Engineer: The target is a Holliday junction resolvase from Bifidobacterium: MTRTRNRKTAKGNGTRMETAVETYLKWALDDKRIQRLRLHGNKDVGDIGNVYFHGQPVCVEVKWTQTMNAPQHMREALVEAGNMDSPYPWVIQKKNGIGLTSTHRLGQQHAYTTTEVLENMLTLSPPALRARIKPEPLGRNKTMRLITLQDFALILNSGLPLGPKEKEW

Here is the starting antibody Fv, with its heavy chain (HC) and light chain (LC) each numbered sequentially: VH: EVQLVQSGAEVKKPGSSVKVSCKASGGSVSDFGISWVRQAPGQGLEWMGGIIVSLGLTNYAQKFQGRVTITADESTSTAYMELSSLRSEDTAVYYCARVLRNGFGLDSWGQGTLVTVSS VL: NFMLTQPHSVSESPGKTVTISCTRSSGSIRKYFVYWYQQRPGSAPTTVIYRGNERPSGVPDRFSGSIDSSSNSASLTISGLKTEDEADYYCQSYDPSKHALVFGGGTKLTVL

In silico complex, binder last:
Amino acid sequence: MTRTRNRKTAKGNGTRMETAVETYLKWALDDKRIQRLRLHGNKDVGDIGNVYFHGQPVCVEVKWTQTMNAPQHMREALVEAGNMDSPYPWVIQKKNGIGLTSTHRLGQQHAYTTTEVLENMLTLSPPALRARIKPEPLGRNKTMRLITLQDFALILNSGLPLGPKEKEW
Amino acid sequence: EVQLVQSGAEVKKPGSSVKVSCKASGGSVSDFGISWVRQAPGQGLEWMGGIIVSLGLTNYAQKFQGRVTITADESTSTAYMELSSLRSEDTAVYYCARVLRNGFGLDSWGQGTLVTVSS
Amino acid sequence: NFMLTQPHSVSESPGKTVTISCTRSSGSIRKYFVYWYQQRPGSAPTTVIYRGNERPSGVPDRFSGSIDSSSNSASLTISGLKTEDEADYYCQSYDPSKHALVFGGGTKLTVL
């Protein structure tokens, strides 16, 4: 039979997660140009636009799934990064048990990329920031690295403190 | 809103040092980076250096290496720029500014501090 | 390392449009954001363009920024010129290899 109900529920959760990540990054980087990429074009180019690392585009794929299917989602992010000529494919994944309602809880969400991409970004980052980032290996062959959304934002921000503290929620 | 208020004008003799303060309100210097920019009379803006307090990181323009020291006091929310071995060419207005996230632009410029170096 | 080159001066009549260029000598202008500052005589600079084309709160929409990869330059465009726009304008970018800010030489805008 058909599976139409699950698609509609997944789209609703996906939209909520994308909106939360947009709001978090907009605050964390103090950059009102960061926005969800809704209903754009035929080619997939990620879910959040106007994210940059040293002026180079960052491809941000957002997922809210019951299990973390990191190998598949990483492959999708790699294709989307290619479509937008981004050297930095990333997946931001809803962490089970952690809500979306505060800057603190949003900072705890999962962020992951390939080992090579993370190392390239950390090589361009201040050594003090690199020492603070504690990536966990992800995937059977440890080809990916997992950090928090907060740490992802810190890398993008070159270690400057995130967001105006008076605008936290 | 972040505001930066600088110390008053100074007159210095060649060979001495000057230390300009930059006090933040509406936020703490521990929450953002501070850059120092000077402007000699009739000249353009010249970056001197900056500090990111949260990383304990300072960087100086090559021209000022060895003569400039930038520090911050988190308890008073104040950054300082000290320039030593002053010469007449160091006569300028010295500005502090907040370093913007995500690209290192500047905003919330201080009012400027005129430093005059004369014999 | 690189330089940012601006014209020394530009002038235009009230109500008209002026464009101030900022050319990067090496490396791509797109790789790092460009900021623009306005400095009226006797005053501290103020920021009029973030990240190439974003306006801070309070900056009129007649101020706009753009990037041209083919000429490797950024531009500040001011339409509907007013006498209050008479000022010096500076572009600025970031050099991550030296963790340093780089300013253009400045452009004096005269509104005749």

Analyst: All structures and outcomes here are computed rather than measured, so real binding may differ.

Engineer: Does LC K31F make the binder stick better?

Analyst: Yes, predicted binding improves, and this becomes the working design. In CDR-L1, lysine lies against target Q56 and shares a backbone hydrogen bond with G55. Phenylalanine instead rests on target G55 and P57, while HC R101 and LC Y32 gain contacts. A flat ring probably suits this glycine and proline surface.

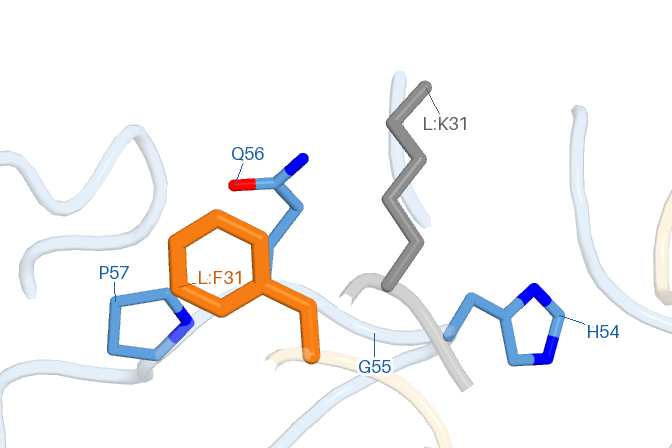
LC K31F beside target G55, Q56 and P57, with the old side chain gray, the new one orange and target residues blue. Throughout, dashed lines are the polar contacts of just the one model drawn; the text follows the consensus of the predictions, so the two can differ.

Engineer: What does HC N102L do to affinity?

Analyst: It sharply lowers predicted affinity, so asparagine stays. This CDR-H3 residue touches target L29 and hydrogen-bonds to D31 and, through its own backbone, N157. The leucine variant cannot be placed reliably, but the likely problem is that its nonpolar side chain cannot bond to the aspartate.

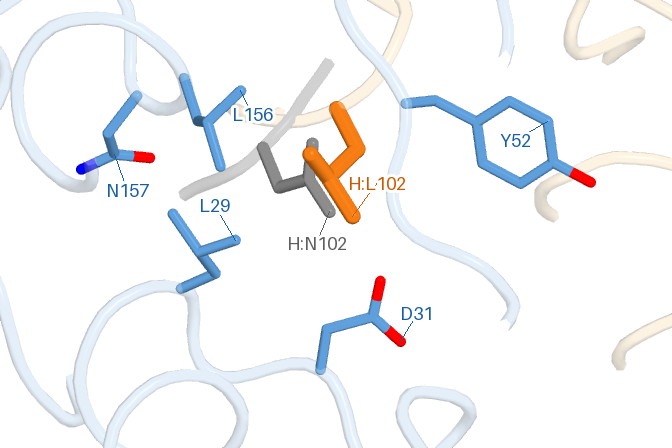
HC N102L with target L29, D31 and N157.

Engineer: Does HC V99N bind more tightly than the working design?

Analyst: No, less tightly in the prediction, so we keep valine. It sits in CDR-H3 against target L160, whereas asparagine finds no stable contact, and other contacts with target L129, L162 and R33 disappear. An amide is presumably a poor partner for leucine.

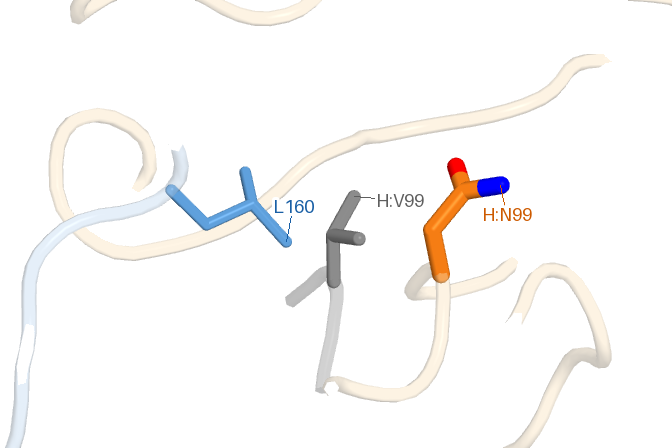
HC V99N near target L160.

Engineer: Does HC L57S cost us any binding?

Analyst: No, it brings a large predicted gain and is carried forward. Leucine in CDR-H2 presses against target P126, while serine only grazes P126 and A128. A small polar residue may relieve crowding, though the contacts alone don't explain so large a gain.

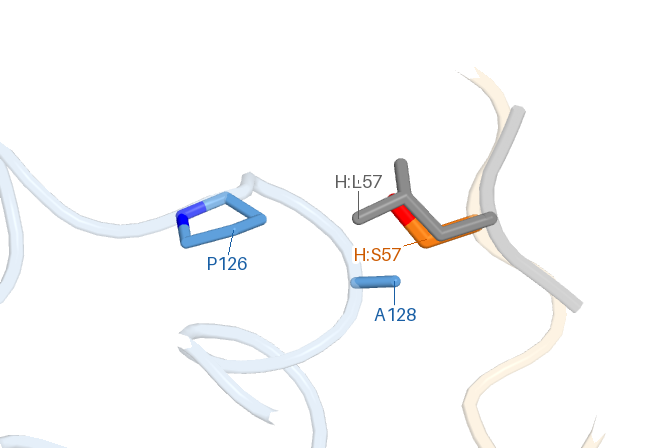
HC L57S beside target P126 and A128.

Engineer: Does HC I52Y improve the binder's hold?

Analyst: No, predicted binding is far worse, and we drop it. Isoleucine in CDR-H2 fits against target G159 and L160. Tyrosine yields no trustworthy pose, so I can only infer that its ring is too bulky beside this loop.

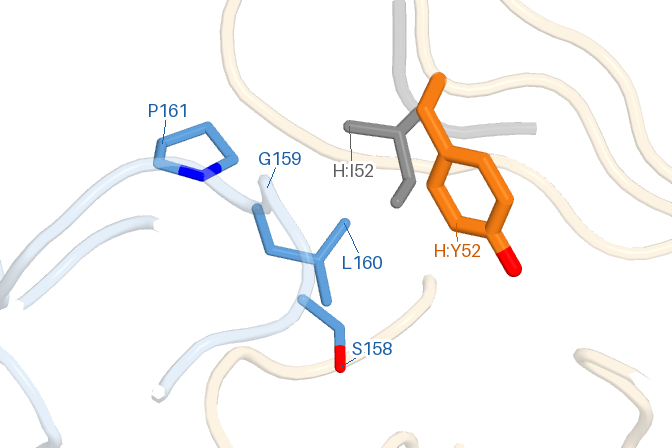
HC I52Y at the target loop from S158 to P161.

Engineer: What does HC I52T do to affinity?

Analyst: Nothing meaningful in the prediction, so isoleucine stays. Threonine gives up target G159 but still meets L160, suggesting that a compact, branched side chain is enough.

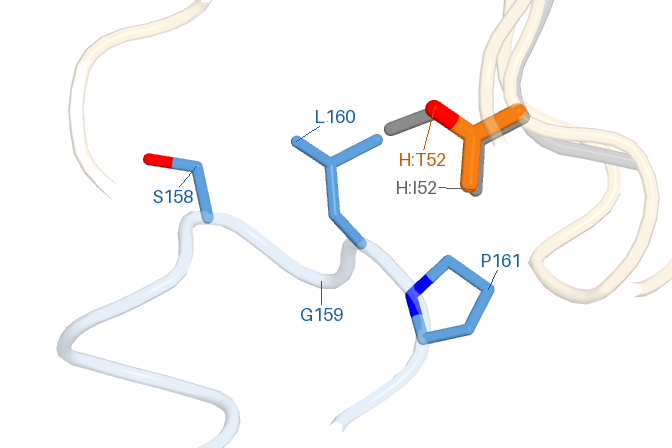
HC I52T with target G159 and L160.

Engineer: Does the LC Y32G variant bind more tightly?

Analyst: Yes, it is predicted to, and it becomes the working design. Tyrosine in CDR-L1 leans on target G55, while glycine only skims H54 and G55. LC E54 gains contact with target R33, and LC H99 loses target P126. Removing the ring may let the binder's loop settle more comfortably.

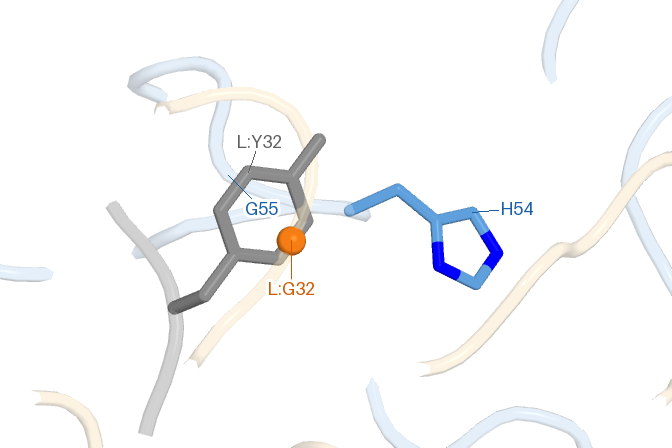
LC Y32G next to target H54 and G55.

Engineer: Is there a binding cost to LC P96D?

Analyst: No, computed binding holds, but without a gain we keep proline. In CDR-L3 it contacts target H54 and L124. Aspartate retains only H54, and other LC contacts with target Q56 and R33 go too. Those losses don't explain the level result.

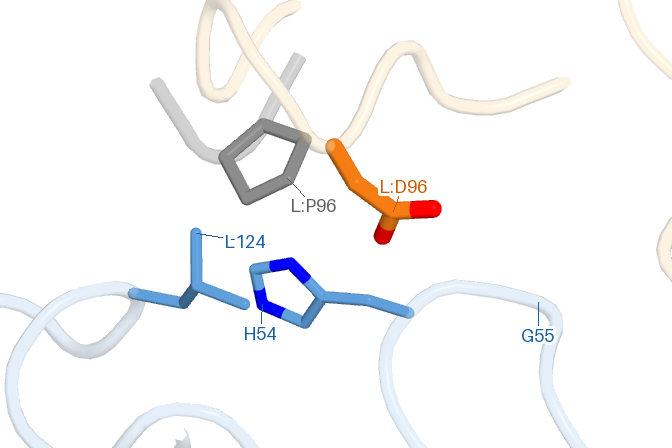
LC P96D with target H54 and L124.

Engineer: Does HC N102H make the binder stick better?

Analyst: No, predicted binding stays roughly where it was, and asparagine remains. Histidine preserves the hydrogen bonds to target D31 and N157, adds one to the Y52 backbone, and reaches I34 and V51. Together with the leucine round, this suggests that bonding to target D31 matters more than extra contact.

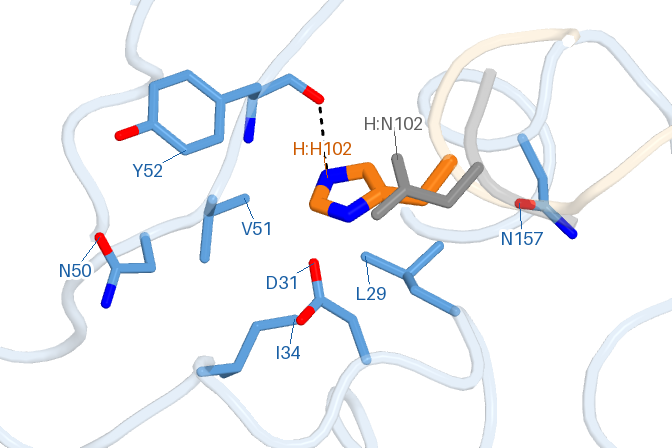
HC N102H among target D31, I34, V51, Y52 and N157.

Engineer: How does HC F104N affect affinity?

Analyst: It raises predicted affinity and joins the working design. Phenylalanine in CDR-H3 covers target S158 and L160, whereas asparagine hydrogen-bonds to S158. LC H99 also picks up target S125. A polar partner seems to suit target S158 better than a ring does.

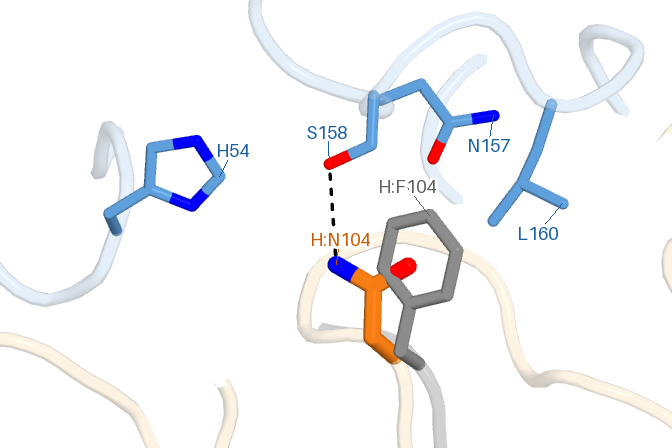
HC F104N beside target S158 and L160.

Engineer: Does HC N104Q bind more tightly than that?

Analyst: No, it is modelled as binding less tightly, so asparagine stays. Glutamine loses the hydrogen bond and only brushes target S158 and L160, while HC S54 and L55 lose target R132. The extra methylene probably carries the amide out of position.

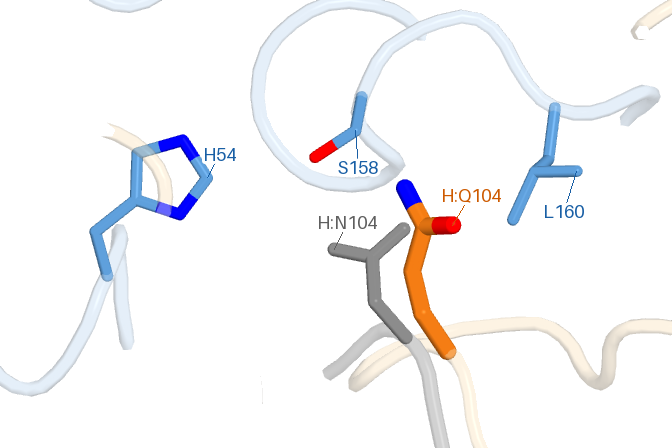
HC N104Q with target S158 and L160.

Engineer: Does LC F33Y cost us anything?

Analyst: No, expected binding holds, and we stay with phenylalanine. Either ring in CDR-L1 rests against target Y52, so the added hydroxyl appears to contribute little.

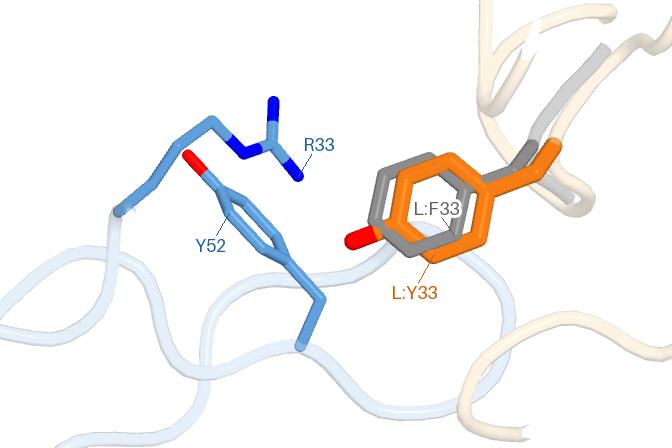
LC F33Y near target R33 and Y52.

Engineer: Does LC S97T improve binding?

Analyst: No, predicted binding is about the same, so serine stays. Both residues in CDR-L3 scarcely reach target L124, which probably leaves the extra methyl little to do.

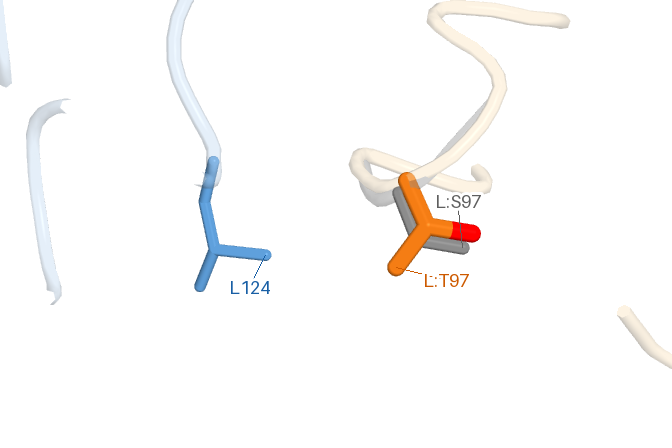
LC S97T near target L124.

Engineer: What does LC P96G do to affinity?

Analyst: Computed affinity holds steady, and proline is retained. Glycine draws away from target H54 and L124. Meanwhile, LC F31 trades target Q56 for Y52 and P57, and LC H99 trades target P127 for P126. These shifts may compensate, although the aspartate round also suggests a tolerant position.

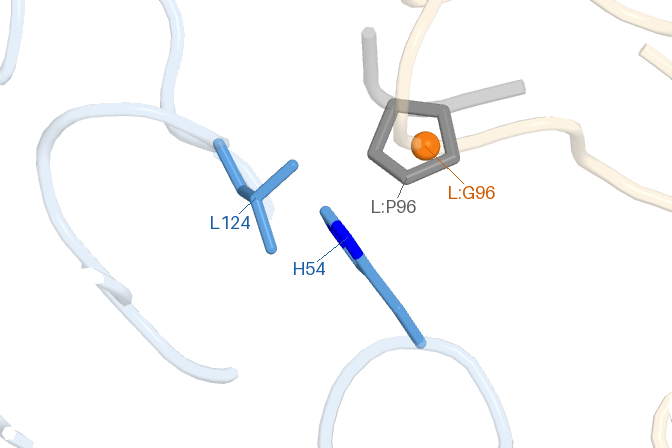
LC P96G with target H54 and L124.

Engineer: Does HC R101V bind more tightly than the working design?

Analyst: No, predicted binding weakens, so arginine stays. From CDR-H3 it contacts target L29, D30, N157, L162 and G163, and hydrogen-bonds to the backbone of P161 and G163. Valine keeps only target L29, D30 and N157. Losing arginine's reach and hydrogen-bond donors is the likely cause.

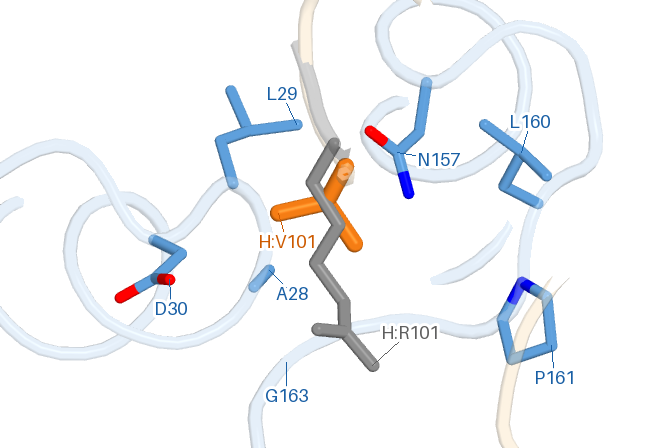
HC R101V among target L29, D30, N157, P161 and G163.

Engineer: Which design comes out best overall?

Analyst: The one combining HC L57S/F104N with LC K31F/Y32G, predicted to bind far better than the start: VH: EVQLVQSGAEVKKPGSSVKVSCKASGGSVSDFGISWVRQAPGQGLEWMGGIIVSLGSTNYAQKFQGRVTITADESTSTAYMELSSLRSEDTAVYYCARVLRNGNGLDSWGQGTLVTVSS VL: NFMLTQPHSVSESPGKTVTISCTRSSGSIRFGFVYWYQQRPGSAPTTVIYRGNERPSGVPDRFSGSIDSSSNSASLTISGLKTEDEADYYCQSYDPSKHALVFGGGTKLTVL

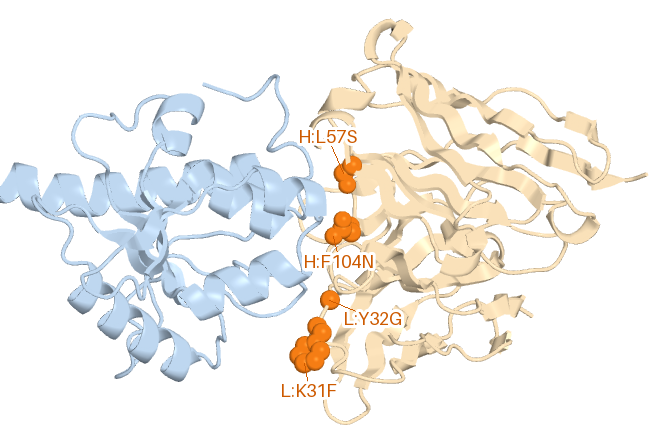
The final complex, with the target pale blue, the binder pale orange and side chains that differ from the start as orange spheres.

Engineer: What does this target want from a binder?

Analyst: The predictions favor an HC fitted closely to the target stretch from N157 to G163. That means compact side chains at HC 52 and 99 against target L160, with valine preferred to asparagine at 99. It also means well-placed hydrogen bonds: arginine at HC 101 for the target backbone, asparagine or histidine at HC 102 for target D31, and asparagine at HC 104 for target S158.

On the LC, they favor aromatic rings at 31 and 33 along the target loop from Y52 to P57. LC R51 and E54 form modelled salt bridges with target D31 and R33, respectively, though no mutation tests them. Small residues do better at HC 57 and LC 32, while LC 96 and 97 tolerate the mutations tried.

The predictions argue against a bulky ring at HC 52, a short nonpolar side chain at HC 101, leucine at HC 102 and a longer amide at HC 104.